# Mutating a minibinder against an NAD(P)-dependent oxidoreductase

How does a small protein hold on to a surface that mixes charged side chains, nonpolar patches and exposed backbone? It has to displace water, covering the nonpolar parts while giving new partners to the polar groups it buries. An 80-residue minibinder faces this problem on an NAD(P)-dependent oxidoreductase from the PVC group of bacteria. All structures and outcomes here come from computed predictions, not from measurements of affinity.

The target, possibly one domain of the full protein: MQPDNDPDIGVIGLGLMGTAITERLLEAGWRPHIWNRSSEKTGPLADRGAIPSSNPIADCRRVIISLYSSDVVDEVLQKFLVALKPGQILIDTTTGSPEFSERLAARLQQQGAALLDAPISGSSEQTRRGEACVIVGGDTDSFTQCRSLWPVLGASVFHVGGSGSAARMKLVTNLVLGLNRAALAEGLVYAASQGISPSAALEVLRGSPAYSRQMDTKGSKMLASDYTVQARLTQHLKDVRLILETAAQSGLSLTLTAAHQQLLERAEILGFGAADNSAVIEAVRAGLQSDVTSH

The starting binder: MPRRKKVTVEILKNPGGDTLIIMLYVDNYIKNYEVEVSSTSSDEEIRRKAREIVDDFLREFDSDNLTVDDLVRRIRRALQ

The two are predicted to dock like this:
Amino acid sequence: MQPDNDPDIGVIGLGLMGTAITERLLEAGWRPHIWNRSSEKTGPLADRGAIPSSNPIADCRRVIISLYSSDVVDEVLQKFLVALKPGQILIDTTTGSPEFSERLAARLQQQGAALLDAPISGSSEQTRRGEACVIVGGDTDSFTQCRSLWPVLGASVFHVGGSGSAARMKLVTNLVLGLNRAALAEGLVYAASQGISPSAALEVLRGSPAYSRQMDTKGSKMLASDYTVQARLTQHLKDVRLILETAAQSGLSLTLTAAHQQLLERAEILGFGAADNSAVIEAVRAGLQSDVTSH
Amino acid sequence: MPRRKKVTVEILKNPGGDTLIIMLYVDNYIKNYEVEVSSTSSDEEIRRKAREIVDDFLREFDSDNLTVDDLVRRIRRALQ
Repeated sequence: MQPDNDPDIGVIGLGLMGTAITERLLEAGWRPHIWNRSSEKTGPLADRGAIPSSNPIADCRRVIISLYSSDVVDEVLQKFLVALKPGQILIDTTTGSPEFSERLAARLQQQGAALLDAPISGSSEQTRRGEACVIVGGDTDSFTQCRSLWPVLGASVFHVGGSGSAARMKLVTNLVLGLNRAALAEGLVYAASQGISPSAALEVLRGSPAYSRQMDTKGSKMLASDYTVQARLTQHLKDVRLILETAAQSGLSLTLTAAHQQLLERAEILGFGAADNSAVIEAVRAGLQSDVTSH
Repeated sequence: MPRRKKVTVEILKNPGGDTLIIMLYVDNYIKNYEVEVSSTSSDEEIRRKAREIVDDFLREFDSDNLTVDDLVRRIRRALQ
């Protein structure tokens, strides 16, 4: 794998996913130039060969962005884009606004640079092992110029259209994924209310046409009330809000997604915002007979 | 009926030199395989790894141009 004889690559953002990406890059022989708002996260990666940078856009032709949201990407880039040069490619792995990706791509194009929106479908652990799926939006030339990067980021890569197309597809997949998880949570609580053990219910569900992969990844966590973080509940709520906002802009009302938003907000009020998103089952449990005013 | 897919093969060397990345392109999709092989790898080892890749890929896609023999030949050229 030959990164165009240029092994240098920027990484802006060292959350769970950004850290996994950086570790994967190091293992594959790249030289990541890393930046994070909270500088204490750079030290451990620097000890492993990453290069701390005050502005990765100044240092590298290709720069990966892994931040919380499009708003955070916009805020961070305000101070870094002064160093933007023709021929650069920014690869935004943030799950964010398709409209933001389109506007950023247009802005970069005016300066001879390109944006690839490249959200990763998979956990940070799967990315760390090279097992994730990458969904990419952007022009074909820029996609091809990053061909040596794609195997580092994932075992499977979909190039799905122009800038913003991958961000749209990621929201679609997150919509369905989140509803599958909420349906499982509600099903397990309902089973308990009917005298069926939740562990027995999970086993039957996994062997039935009702099956979804969320039963494999989140079912045992719900049964054990083990909310050790794989993906934060607050992070999924951010995506749900974005889905509802973008749907409303198209005149679309998403009834199930709106109800899911309410469950996630209740889970946050109960203190589970920083917990794994499987903790949505706690919002369902808290709703059991709590509204006695329905008499 | 699913249509048979034309597969494009590209092989890249890892910067470290002891790993090949085999990229299989179908339509708008790329499947990547990391393979530990070198110029000292036996023909039997190369063929075994190529068979694993072809068998794995064809579980998901129907193709008539991706064969073990073709992939072995491409791996051998990449190791030259």

At the start, binder residues N28, I30 and N32 form backbone hydrogen bonds with the target's H159, V157 and A155, laying the binder's third strand alongside a target strand. Each round is compared with the baseline, the best design so far.

## Round 1: P15I/N28E

Could P15I/N28E boost the binder's affinity for the target? No, it is predicted to reduce binding.

In the baseline, the binder's loop residue P15 only grazes target A28, while N28, in another loop, bonds to the backbone of target H159. The variant cannot be placed reliably on the target, so neither mutation can be singled out. The starting design remains the baseline.

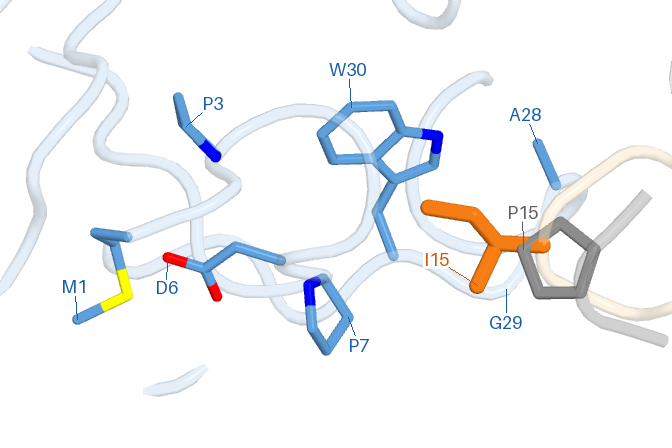
P15I is shown with the old side chain in gray, the new one in orange, and target residues including P7, A28, G29 and W30 in blue. These views use one predicted model apiece and draw its polar contacts as dashes; a bond that most other predictions lack is treated as absent in the text.

## Round 2: P15L

How is binding affected by P15L? Positively, according to the prediction.

Where proline hardly reaches the target, leucine rests against its P7, G29 and W30 and forms a backbone hydrogen bond with its A28. Leucine offers a longer nonpolar side chain, a freer backbone and the amide hydrogen that proline lacks, any of which may help the loop settle here. P15L is carried forward.

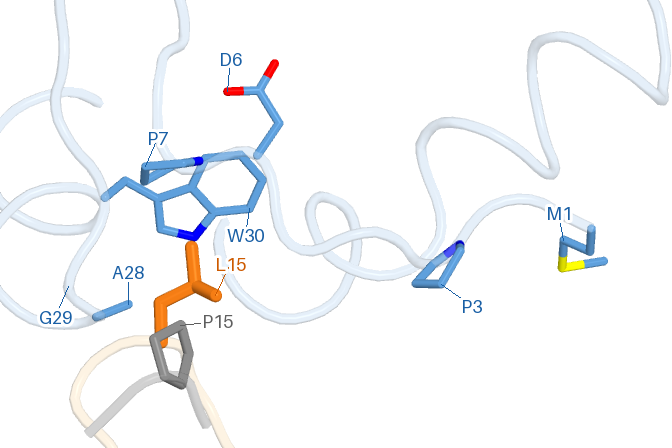
P15L is shown near target P7, A28, G29 and W30.

## Round 3: L12W/G16N

Does L12W/G16N disrupt association with the target? No, the modelled association is promoted.

On the binder's first strand, L12 touches target S148, whereas the broad ring of W12 also reaches P3 and P151. Aromatic rings often stack well against prolines. In the binder's loop, N16 keeps glycine's backbone bond to target A28 and adds a hydrogen bond to the backbone of E27. Binder I30 loses its packing against target V157, apparently an affordable cost. Either mutation could supply the gain, and both join the baseline.

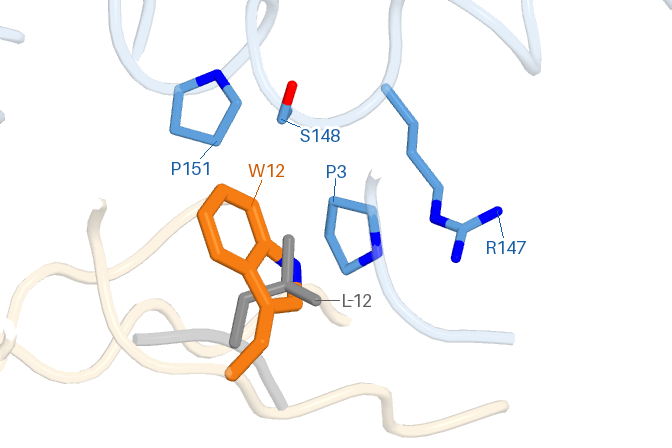
L12W is shown with target P3, R147, S148 and P151.

## Round 4: N14G/S38N/R51E

Could N14G/S38N/R51E strengthen binding? No, predicted binding falls sharply.

The binder's N14 only brushes target E27 and A28, and glycine loses even that. Binder positions 38, in a loop, and 51, in the first helix, make no lasting contact before or after. However, the binder's L15 and N16 lose their backbone bonds to A28, suggesting that a flexible glycine next door unsettles the loop. The baseline stands.

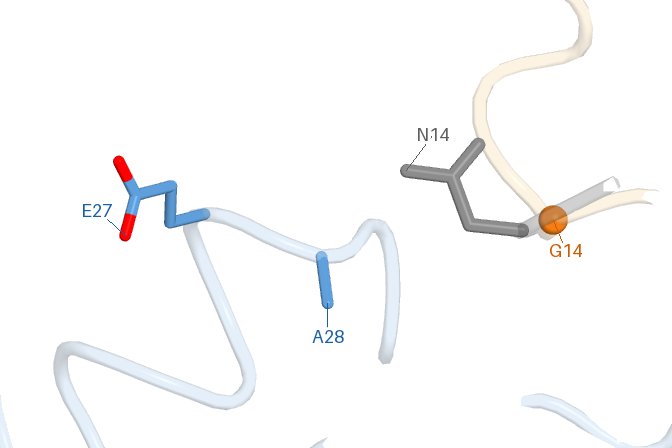
N14G is shown beside target E27 and A28.

## Round 5: L15V/N16Q/N28D

What does L15V/N16Q/N28D do to binding? It is predicted to weaken it greatly.

All three binder positions hydrogen-bond to target backbone in the baseline, where L15 also lies against target N5, P7, G29 and W30. Valine shortens that side chain, glutamine moves an amide outward, and aspartate adds a charge. No dependable binding arrangement emerges, so the cause stays open, and none is kept.

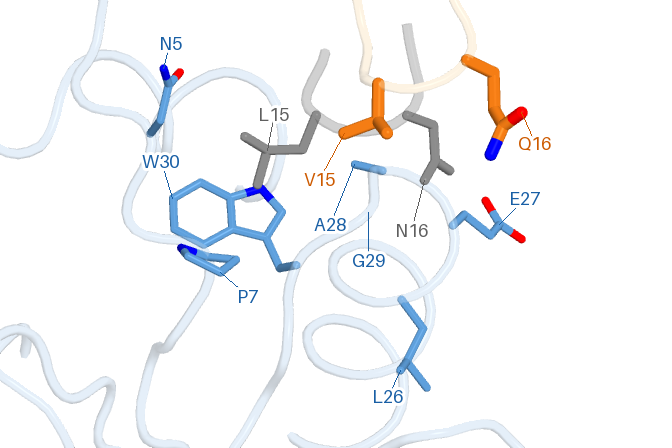
L15V/N16Q is shown near target P7, E27, A28 and W30, with the variant laid onto the earlier design's pose.

## Round 6: N28D/E34G

Does N28D/E34G disrupt association? Yes, the computed association is severely disrupted.

The binder's D28 keeps the backbone-to-backbone bond with target H159 but loses asparagine's additional bond to that backbone, plausibly because a carboxylate has no hydrogen to donate. On the binder's third strand, E34G removes the salt bridge to target R24 and introduces a poor strand former. Either change could be responsible, and both are dropped.

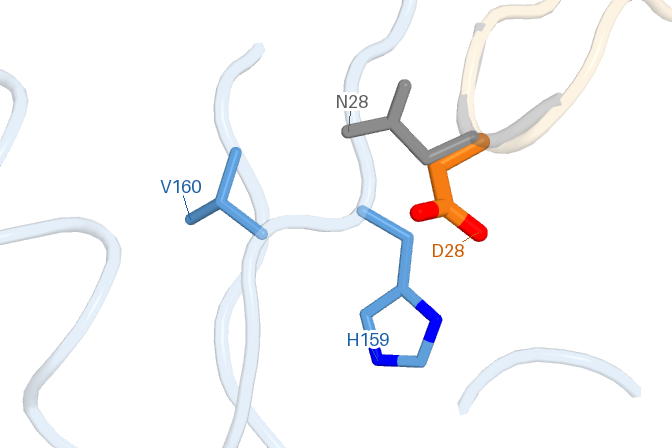
N28D is shown with target H159 and V160.

## Round 7: Y25A/N28Y/E34L

Could Y25A/N28Y/E34L raise affinity? No, much weaker binding is expected.

Binder Y28 gains packing against target F158 but gives up the extra bond to H159. E34L trades the salt bridge for glancing contact with target R24 and P151, and Y25A, on the second strand, removes a faint touch on target R147.

Elsewhere, binder N16 loses its backbone bond to target A28, and binder M23 and N32 stop packing against target P151 and A155, respectively. Such scattered losses suggest that the whole binder shifts. The baseline is unchanged.

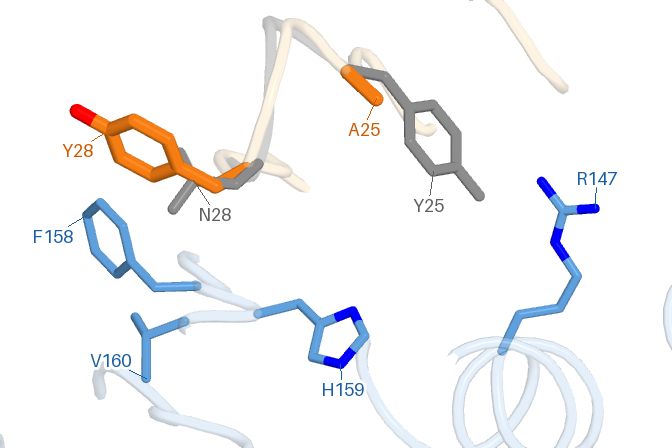
Y25A/N28Y is shown with target R147, F158, H159 and V160.

## Round 8: N14V/L15I/K31N

How does binding respond to N14V/L15I/K31N? Very negatively, in the prediction.

The binder's N14 and third-strand K31 make only marginal contact in the baseline, while L15 is well seated. The variant has no trustworthy placement to interpret. Valine and isoleucine branch close to the backbone and may distort the loop, which would fit rounds 1 and 5, but neither is tested alone. The mutations are discarded.

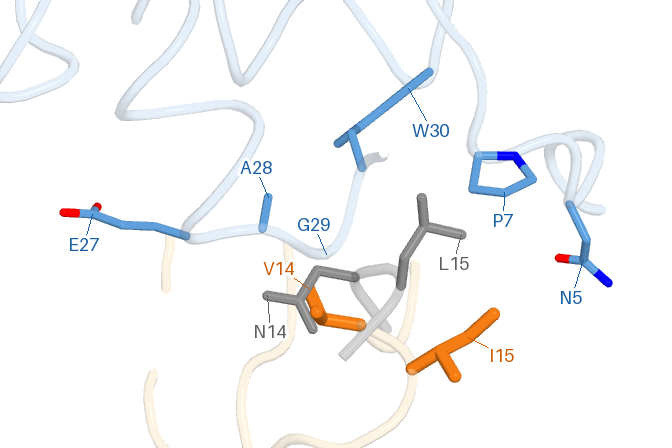
N14V/L15I is shown near target P7, E27, A28 and W30, with the variant superimposed on the earlier design's pose.

## Round 9: R77E

Does R77E disrupt association? No, predicted association is essentially unaffected.

Position 77 lies on the binder's second helix, where neither arginine nor glutamate steadily contacts the target. That probably explains why the charge reversal is tolerated. The baseline keeps R77.

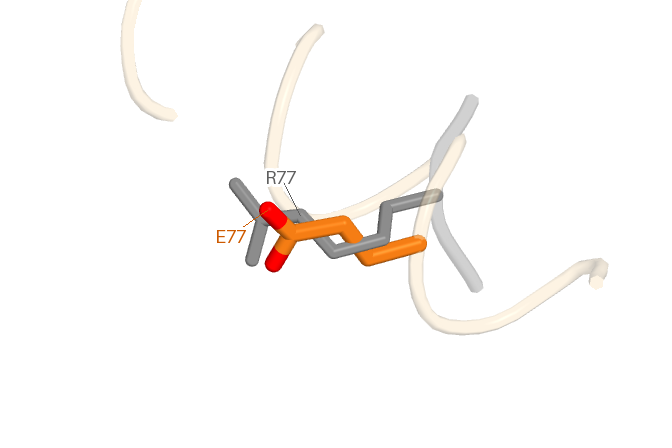
R77E is shown with no target residue close enough to draw.

## Round 10: Y29F/I30W/K31L

Could Y29F/I30W/K31L tighten binding? No, modelled binding is far poorer.

These mutations fall on the binder strand that pairs with the target. In the baseline, Y29 hydrogen-bonds to target S156 and lies against S156 and F158, I30 nestles against target F143, and K31 skims target A155 and S156. Phenylalanine lacks tyrosine's hydroxyl, and tryptophan may be too bulky, but the variant's position is too uncertain to confirm either idea. Nothing is carried forward.

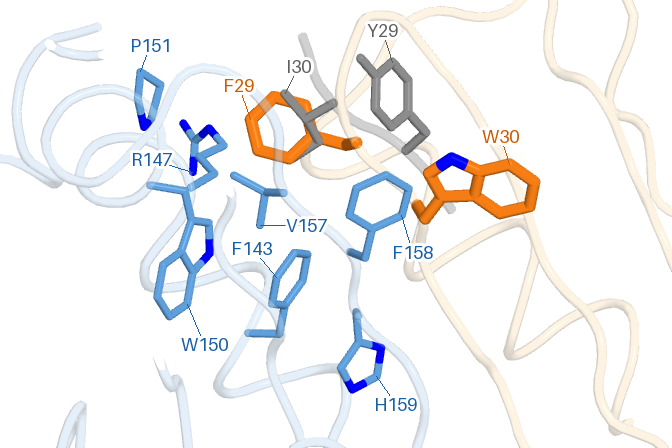
Y29F/I30W is shown with target residues including F143, V157 and F158.

## Round 11: L15E/K31R

How is binding affected by L15E/K31R? Negatively, and by a large predicted margin.

Binder R31 gains a hydrogen bond to target S156, but E15 loses leucine's packing and backbone bond, merely grazing target M1, Q2 and G29. Binder N16 lets go of target E27 and A28, and W12 exchanges target P151 for M1. A charge probably suits leucine's largely nonpolar patch poorly, though the mutations are not separated. The baseline holds.

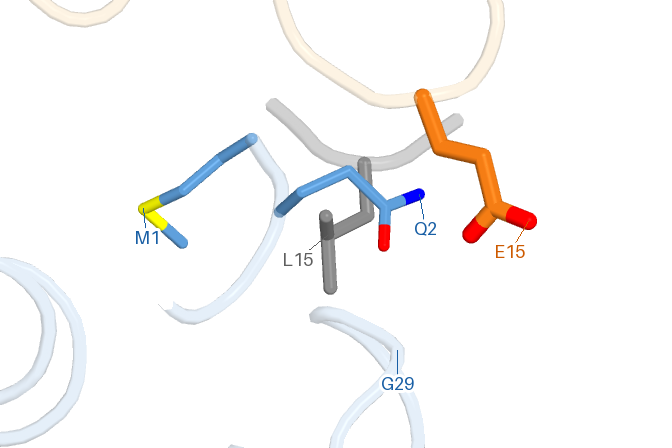
L15E is shown near target M1, Q2 and G29, with the old binder laid onto the new pose.

## Round 12: N14G

Does N14G alone disrupt association? Yes, it is predicted to disrupt it badly.

Little direct contact with target E27 and A28 is at stake, yet binder L15 and N16 again lose their backbone bonds to A28. This mutation is thus enough to produce a drop like that of round 4. Asparagine seems to shape the loop for its neighbours, and it stays.

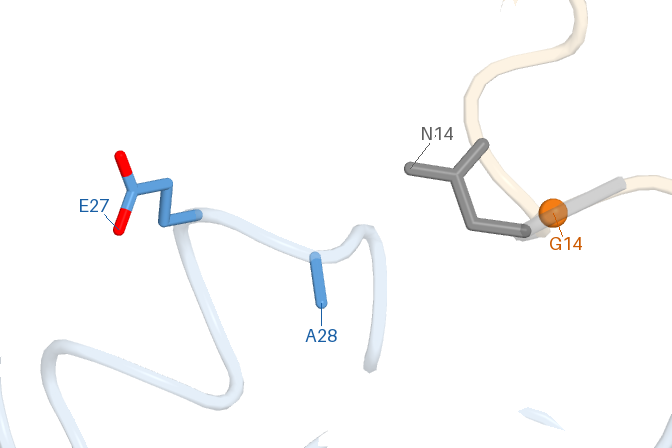
N14G is shown next to target E27 and A28.

## Round 13: E10L

Could E10L boost affinity? No, binding is expected to stay about level.

On the binder's first strand, E10 forms a salt bridge with target R147, while leucine leans against the same residue. Arginine has a hydrocarbon stem beneath its charged tip, so packing may compensate for the lost charge pair. The baseline retains E10.

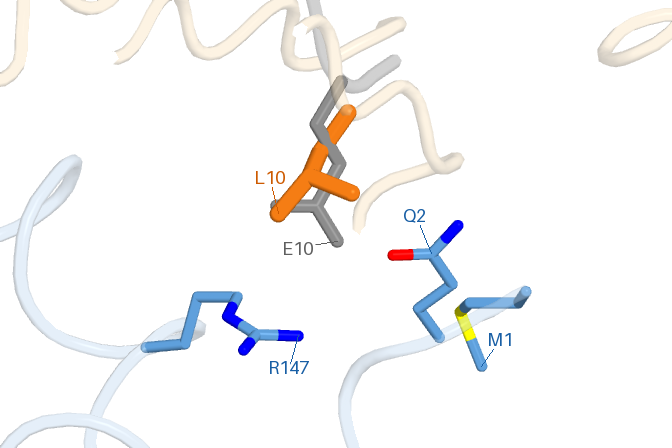
E10L is shown with target M1, Q2 and R147.

## Round 14: T8D/E36P/D55E

What does T8D/E36P/D55E do to binding? It improves it, as computed.

These positions lie on the binder's first strand, third strand and first helix, respectively, and none holds a target contact before or after. The contacts do not explain the gain. All three mutations enter the baseline.

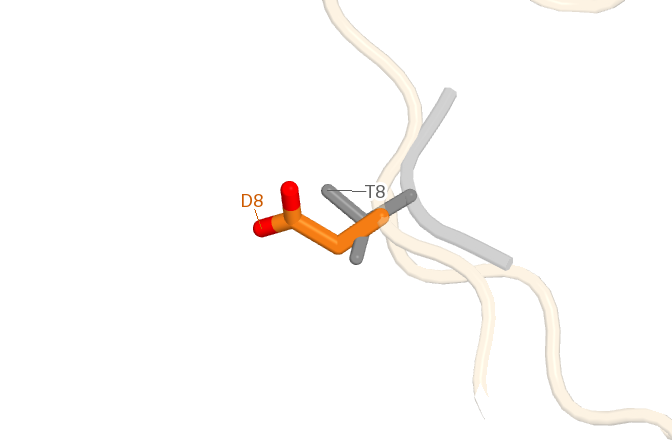
T8D is shown with no target residue near enough to appear.

## Round 15: N14G

Does N14G disrupt association on this updated baseline? Yes, predicted association suffers greatly.

Beyond N14's light touch on target A28, the binder loses L15's backbone bond to A28 and its packing against target N5 and P7. Damage to a neighbour again points to a role in loop shape, and N14 is retained.

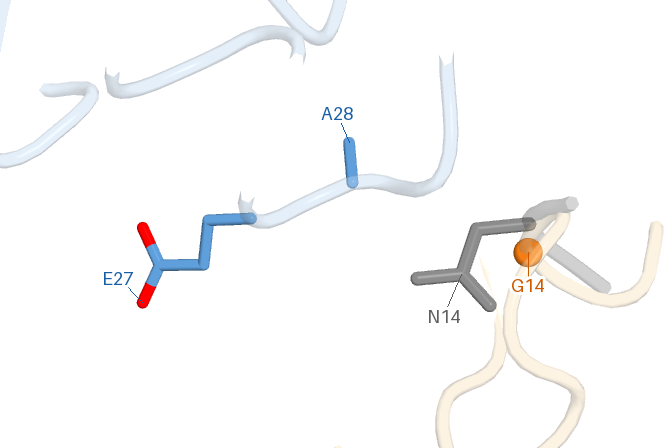
N14G is shown alongside target E27 and A28.

## What does this target want from a binder?

The best design carries T8D/L12W/P15L/G16N/E36P/D55E. It is predicted to bind far better than the start, with a confidently modelled interface.

Its sequence: MPRRKKVDVEIWKNLNGDTLIIMLYVDNYIKNYEVPVSSTSSDEEIRRKAREIVEDFLREFDSDNLTVDDLVRRIRRALQ

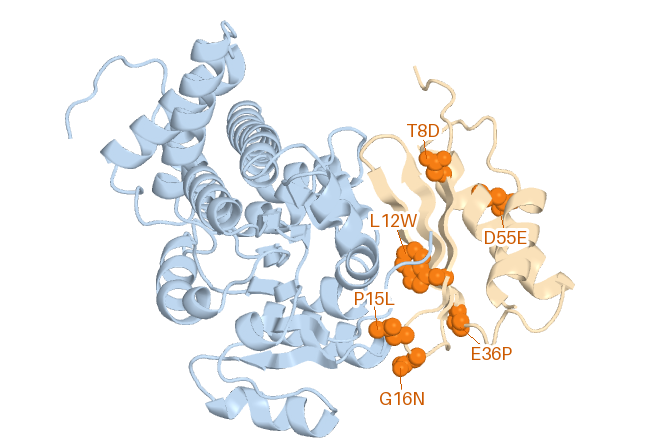
The whole final complex is shown with the target in pale blue, the binder in pale orange, and side chains that differ from the start as orange spheres.

The predictions favor a binder that pairs its backbone with target A155, V157 and H159. Along that stretch, the binder's N28 and N32 offer amides to target backbone, Y29 supplies a ring and hydroxyl near target S156 and F158, and aliphatic I30 meets target F143.

They also favor nonpolar cover: binder W12, I21 and M23 around target P151, and L15 against target P7, G29 and W30. Asparagines flank that leucine, with N16 bonding to target backbone and N14 apparently bracing the loop. Acidic E34 on the binder pairs with target R24, while binder position 10 can meet target R147 with either glutamate or leucine.

The clearest thing to avoid is glycine at binder position 14, and proline at 15 is predicted to bind less well than leucine. Designs with glutamate, valine or isoleucine at 15, or with replacements at 28 to 31 or at 34, are also disfavored, although those mutations appear only in combinations.